Student: The target is an archaeal methionine--tRNA ligase: MISISEFSKLDIRAGVVKSAERVPGTSKLVRLEVDLGELGVRQLVAGIAEEYKPEDIVGKTIIVLANLEPKKIRGVLSQGMLLAAVHDDKPVLLTTDRPVPPGTKVM
The starting design is an 88-residue minibinder: NPNAPFTRGGQIRMLAIAKVVRAQARQALKKATGFKRYELKTLLSALEDAIPAAEKALREGDEETAQRTAREQRDSVGDLRKLIKEIQ

Predicted starting complex, target first:
Amino acid sequence: MISISEFSKLDIRAGVVKSAERVPGTSKLVRLEVDLGELGVRQLVAGIAEEYKPEDIVGKTIIVLANLEPKKIRGVLSQGMLLAAVHDDKPVLLTTDRPVPPGTKVM
Amino acid sequence: NPNAPFTRGGQIRMLAIAKVVRAQARQALKKATGFKRYELKTLLSALEDAIPAAEKALREGDEETAQRTAREQRDSVGDLRKLIKEIQ
């Protein structure tokens, strides 16, 4: 069980994918640039290439945990984590039911 | 000094460490759930790809690639060790 105070520490945002490309030399990693509005454009690295082609992600609204500690993955700085529903150990991206501005808070 | 070039011996040692951590991460993946599982899979995938690239670079004397993959392995190993501790 977690408290509302613990949950409130998460900065979760809807963001618009501005660019996506396979991380060179990797089989599963995609590098994303995501517009998070007031937070700016964030770079993410995500293991979604087996389920999503990069060109099919551009323009989509995705859900991002924006205040995760940054990590360098294959030399690429990842500044957050996209959220996905996991079915059969495969990620299915989350989105908003209707269009919202980049950076809209998710609660 | 994190920016110092790896010696040839350092590259070989880093590869050996990376292989051990790869095995540990594969074991941790059996227990991992939720966000930790997804983070583990992402970091492990990066290491899984870096190891054969490093082996090839060492076999072929491709020093630039050997240096790059050694740094990538070091970074992935560091993050994986932290995450594996959290999964225990």
Where do they meet?

Tutor: Binder helices 2 and 3 lie across target strands and loops. The target offers hydrophobic L29, I73, M81 and V86, positive K71, K72 and R74, negative D89, and a polar loop at T26 and S27. All structures and outcomes here are computed predictions, not measurements, and real binding may differ.

Student: What do the binder substitutions Y38V and A46D do?

Tutor: They are predicted to diminish binding greatly. Binder Y38 has no steady contact, while binder A46 rests against target R74. The variant cannot be placed reliably, so its contacts are unknown. Aspartate might seem a good partner for arginine, but burying a charge in place of a small alanine may be costly.

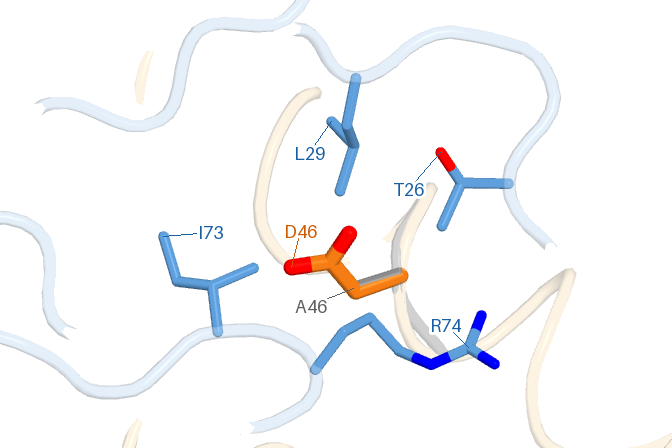
A46D overlaid on the earlier pose near target T26, L29, I73 and R74, with the old side chain gray, the new one orange and target residues blue. Here and below, any dashes link polar atoms that lie close in one sampled model; some don't hold up in repeat predictions, and the text doesn't count them.

Student: And D75E with S76T, in helix 3?

Tutor: Predicted affinity is about unchanged, so the starting sequence remains the working design. The longer binder E75 lies against target K72, which aspartate only grazes, and binder D49 gains a hydrogen bond to target S27. Position 76 has no steady contact either way. Extra contacts need not bring a benefit.

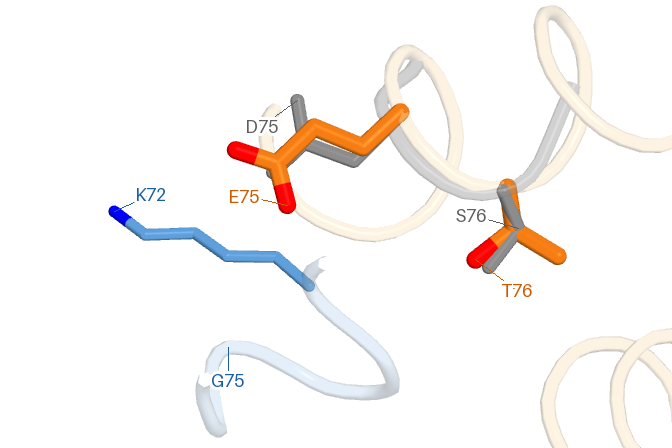
D75E and S76T with target K72 and G75.

Student: What about E39D and D79F?

Tutor: This pair is predicted to boost binding and enters the working design. Binder D39, though shorter, keeps the salt bridge to target K71. Binder D79 only brushes target K71 and K72, whereas F79 settles against K71. The ring may suit the lysine's hydrocarbon stem, but either substitution could be responsible.

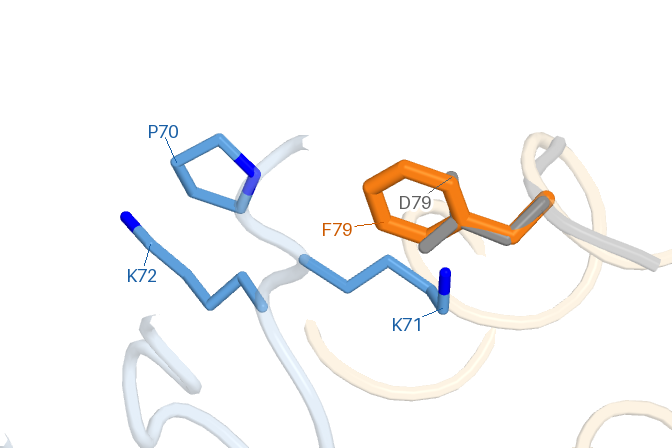
D79F beside target P70, K71 and K72.

Student: How do Y38F and T42I fare in helix 2?

Tutor: The modelled interaction gets stronger, and both are carried forward. Binder Y38 by now touches target M81, and F38 reaches V86 as well. Binder I42, like threonine, only skims target L29, G47 and I73, adding light contact with target V45 and A46. Each substitution removes a hydroxyl, which plausibly suits this largely nonpolar surface.

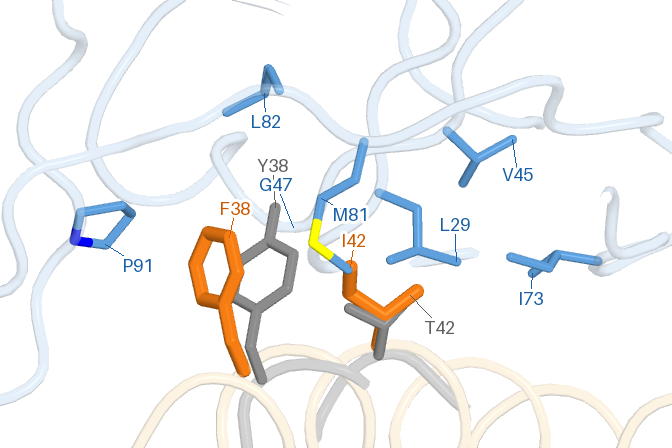
Y38F and T42I among target L29, V45, G47, I73, M81, L82 and P91.

Student: Suppose the design takes S45I, D49E and D75E.

Tutor: Predicted affinity decreases sharply. Binder I45 leans on target K28 and L29, which serine only grazes, and binder E75 on target K72. Binder E49 keeps aspartate's contacts with target T26 and S27 and adds a hydrogen bond. However, binder F38 loses target V86, so the larger side chains may shift the helix away from that patch.

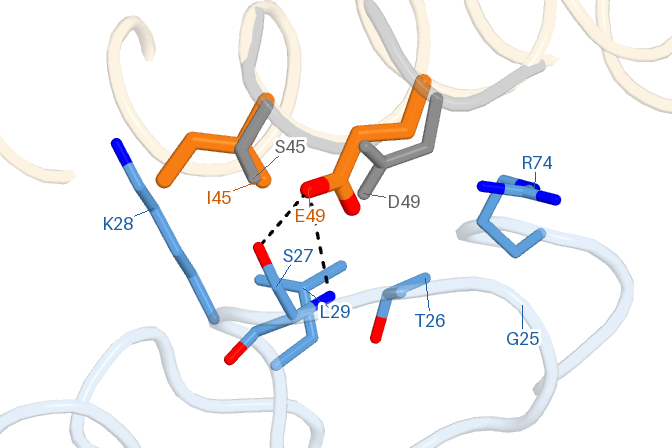
D49E and S45I with target G25 to L29 and R74.

Student: What happens with I42Y and R68W?

Tutor: They are expected to hurt badly. In the working design, binder I42 sits lightly against the target surface around L29 and I73, and binder R68, in helix 3, lies near the similarly charged target R74. Removing that repulsion sounds useful, but no dependable complex emerges. One or both aromatic rings may be too bulky.

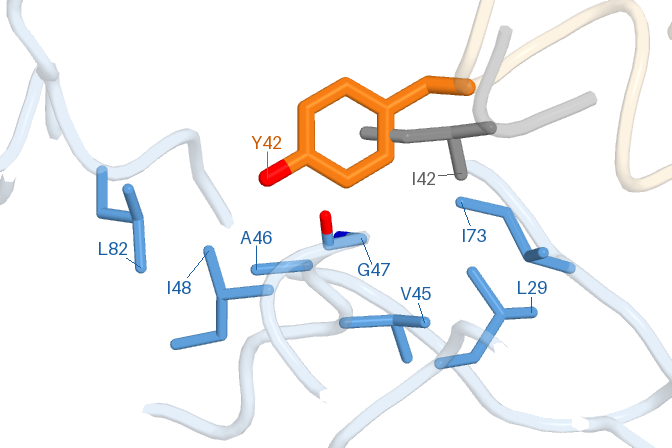
I42Y amid target L29, V45 to I48, I73 and L82.

Student: And R37H with K41E?

Tutor: The modelled interaction gets much weaker. Binder R37 and K41, in helix 2, both form salt bridges with target D89, and K41 also hydrogen bonds to its backbone. Neither H37 nor E41 holds a steady contact. This suggests that D89 needs positive partners, as histidine is mostly neutral and glutamate would repel it.

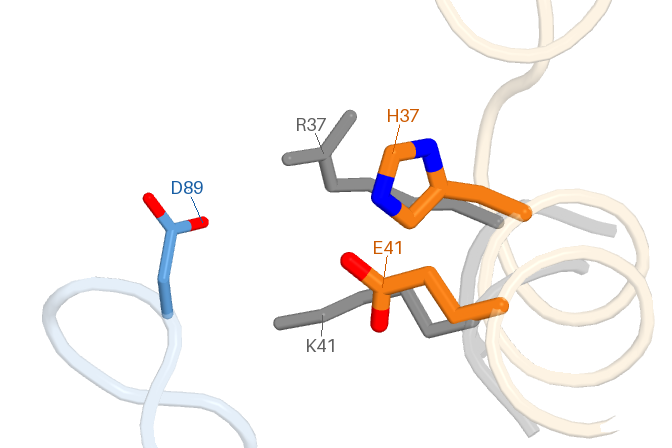
K41E and R37H with target D89.

Student: How does a design with F35W, E72Q and F79D compare?

Tutor: It is predicted to diminish binding severely. Beforehand, binder F35 touches target L83, binder E72 forms a salt bridge with target R74, and binder F79 lies against target K71. Afterwards the binder's placement is uncertain, so contacts cannot tell us whether the bigger ring, the lost charge pair or the returning aspartate matters most.

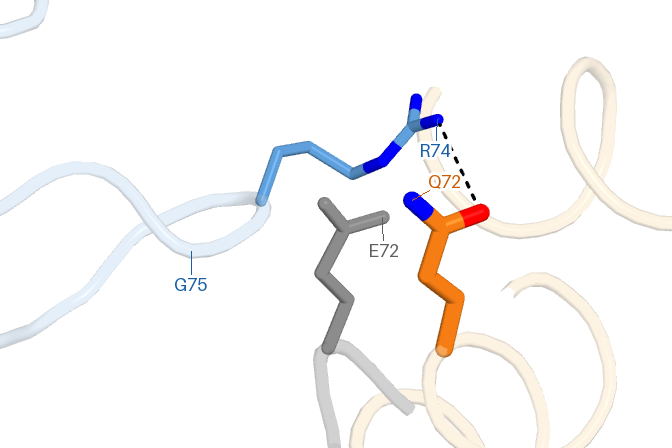
E72Q near target R74 and G75.

Student: What if E72Q comes with A50Q instead?

Tutor: Predicted affinity decreases. Binder Q50, in helix 2, rests on target R74 as alanine does. Binder Q72, in helix 3, also stays against R74, but trades the salt bridge for hydrogen bonds to its side chain and backbone. Neutral bonds may not replace the charge attraction, or position 50 may prefer a nonpolar residue.

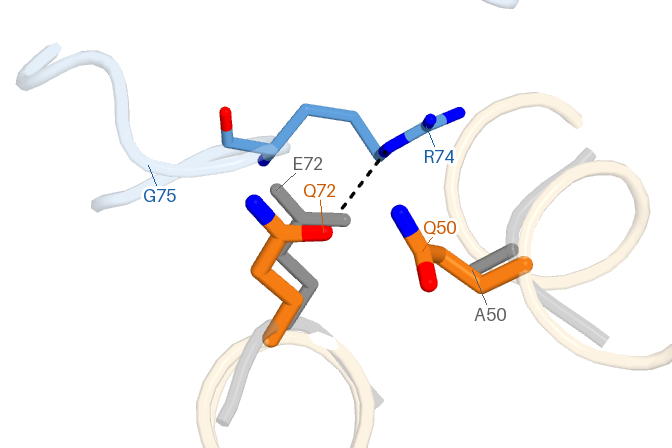
E72Q and A50Q beside target R74 and G75.

Student: What comes of S45W and D75Q?

Tutor: These are expected to hurt. Light touches become fuller contacts: binder W45 meets target K28, L29 and G47, and binder Q75 meets target K72. Yet binder F38 again loses target V86. Both designs showing this so far enlarge positions 45 and 75, hinting that bulk there costs packing elsewhere.

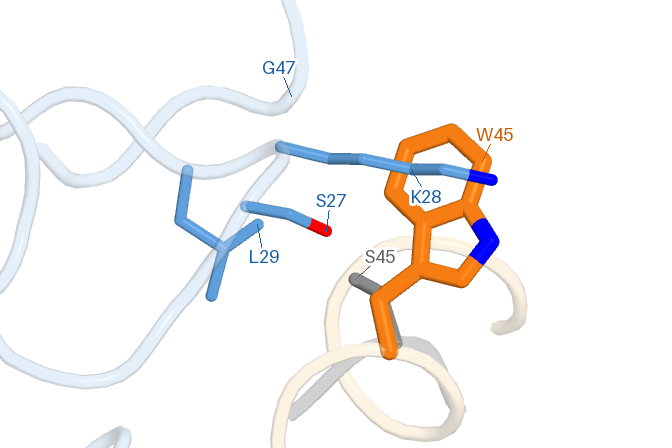
S45W with target S27, K28, L29 and G47.

Student: And L43H, D49N and E72R together?

Tutor: Predicted affinity falls steeply, with no trustworthy arrangement of the two chains. In the working design, binder L43 contacts target I73, binder D49 holds the target loop at T26 and S27, and binder E72 pairs with target R74. Histidine makes a hydrophobic contact more polar, and arginine would face another arginine. Either could contribute, as could the charge lost at 49.

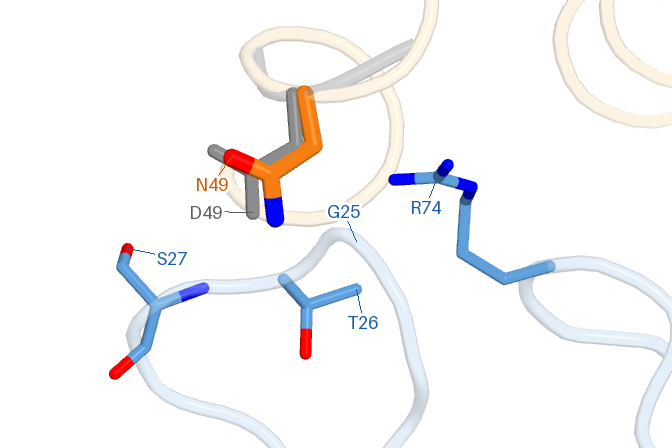
D49N overlaid on the earlier pose, with target G25, T26, S27 and R74.

Student: What does I42Y do when paired with L43A?

Tutor: The modelled interaction becomes far weaker, and the binder finds no reliable position. Alanine probably cannot reach target I73 as binder L43 does, while tyrosine may overfill the space by target L29 and G47 that binder I42 lightly touches. Both designs containing I42Y do poorly, though neither isolates it.

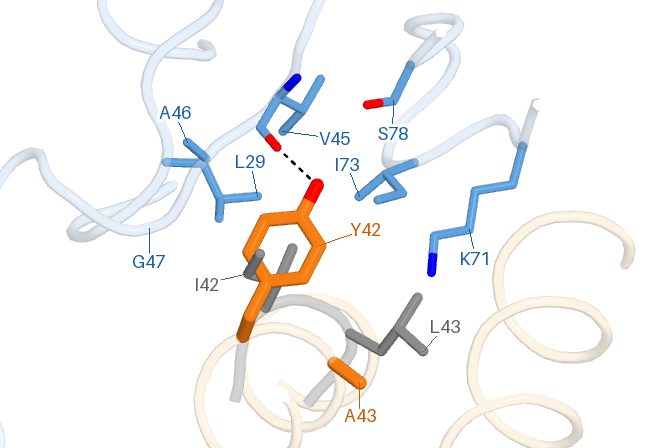
I42Y and L43A among target L29, V45, A46, G47, K71, I73 and S78.

Student: How about R37Y with D49N?

Tutor: That is expected to hurt a great deal. Binder R37 normally pairs with target D89, and binder D49 touches target T26 and hydrogen bonds to the S27 backbone. The new complex is too uncertain to read. Tyrosine cannot form the salt bridge, and asparagine may accept that hydrogen bond less well.

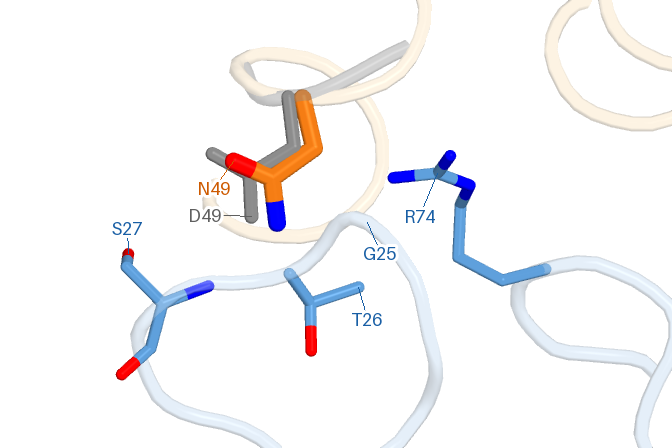
D49N superimposed on the earlier pose beside target G25, T26, S27 and R74.

Student: What follows from A4D, A50L and F79N?

Tutor: Predicted affinity increases, and all three join the working design. Binder position 4, in a loop, has no steady contact before or after. Binder L50 offers target R74 more nonpolar surface than alanine. Binder N79 keeps the contact with target K71 and adds a hydrogen bond to the K72 backbone, which phenylalanine's ring cannot make. Elsewhere, binder K41 now nestles against target D89, and binder D49 gains a hydrogen bond to target S27. The credit cannot be divided among the substitutions.

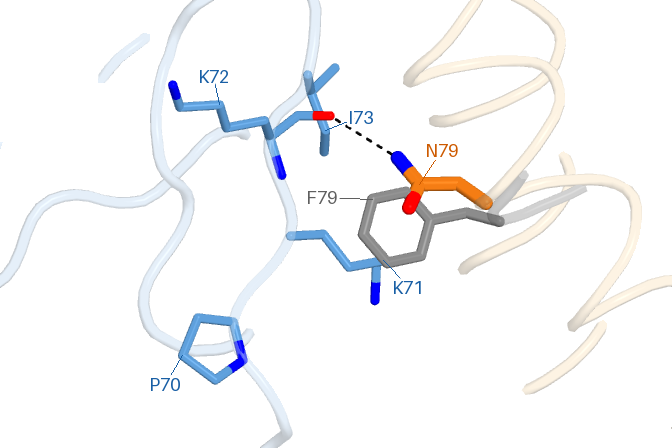
F79N with target P70, K71, K72 and I73.

Student: What is the effect of L43F and R68K?

Tutor: They are predicted to diminish binding greatly. Binder F43 touches target K71 and I73, as leucine now does, and binder K68 remains a positive charge near target R74. But binder D39 loses its salt bridge to target K71 and its contact with M81, and binder F38 loses target V86. Binder F35 and I42 gain contacts with target M81 and I73 respectively, so the ring may be rearranging the interface.

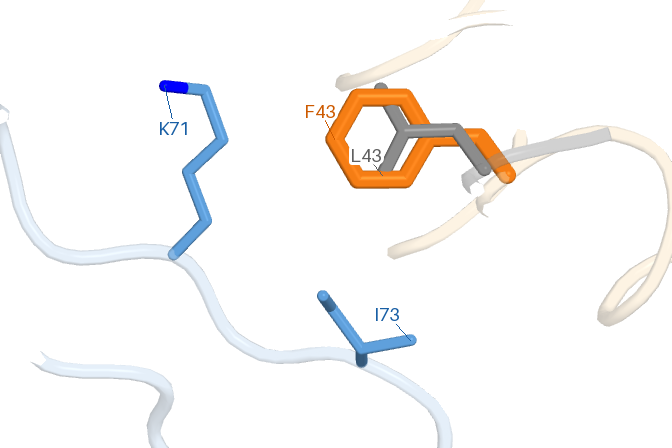
L43F beside target K71 and I73.

Student: And D39I, L43W and S45Y?

Tutor: The modelled interaction gets much weaker. Binder I39 keeps target M81 but gives up the K71 salt bridge. Binder W43 retains target K71 and I73, and binder Y45 presses on target K28, L29 and G47, where serine makes only light contact. Hydrogen bonds shift too: binder A46 gains one to target R74, and binder N79 swaps the target K72 backbone for K71. The lost charge and added bulk may outweigh the new contacts.

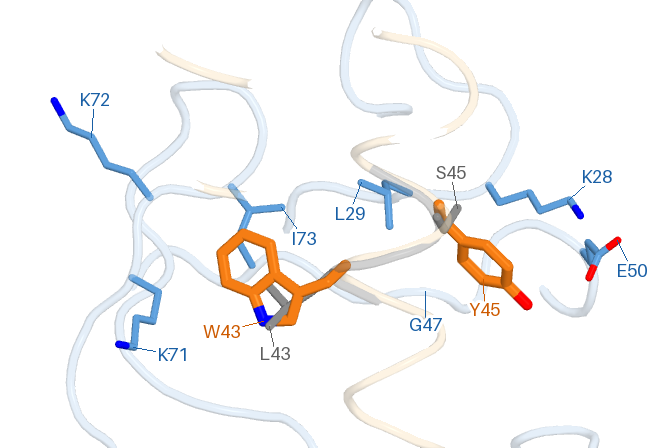
S45Y and L43W with target K28, L29, G47, E50, K71, K72 and I73.

Student: Which design comes out best overall?

Tutor: The one carrying A4D, Y38F, E39D, T42I, A50L and D79N, the last by way of phenylalanine. Its predicted binding is far stronger than the starting design's, and its interface is modelled with confidence. Its sequence is: NPNDPFTRGGQIRMLAIAKVVRAQARQALKKATGFKRFDLKILLSALEDLIPAAEKALREGDEETAQRTAREQRDSVGNLRKLIKEIQ

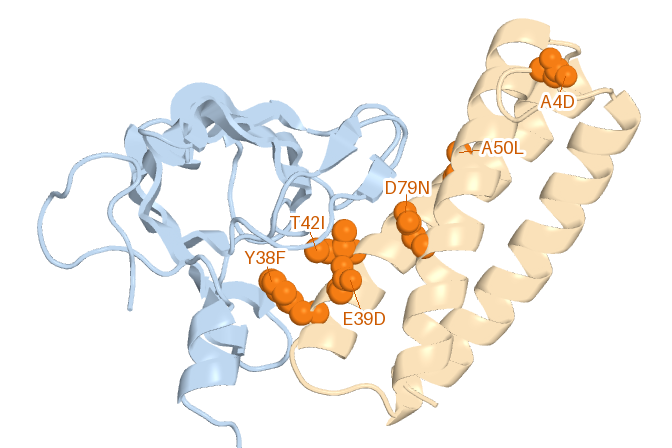
The whole final complex, with the target pale blue, the binder pale orange and side chains that differ from the start as orange spheres.

Student: So what does this target want from a binder?

Tutor: The predictions favor matched charges around a moderately sized hydrophobic center. On the binder, that means positive R37 and K41 for target D89, acidic D39 for target K71, acidic E72 for target R74, and K82 for target E69. Binder F38 covers target M81 and V86, binder L43 meets target K71 and I73, and binder I42 fits lightly alongside. Nonpolar binder A46 and L50 support target R74, while binder D49 and N79 hydrogen bond to the target backbone at S27 and K72.

The predictions disfavor removing those salt bridges, putting aromatic rings at binder positions 42 or 43, or enlarging S45, especially when binder F38 loses target V86. Because the substitutions come in groups, each of these preferences remains an inference.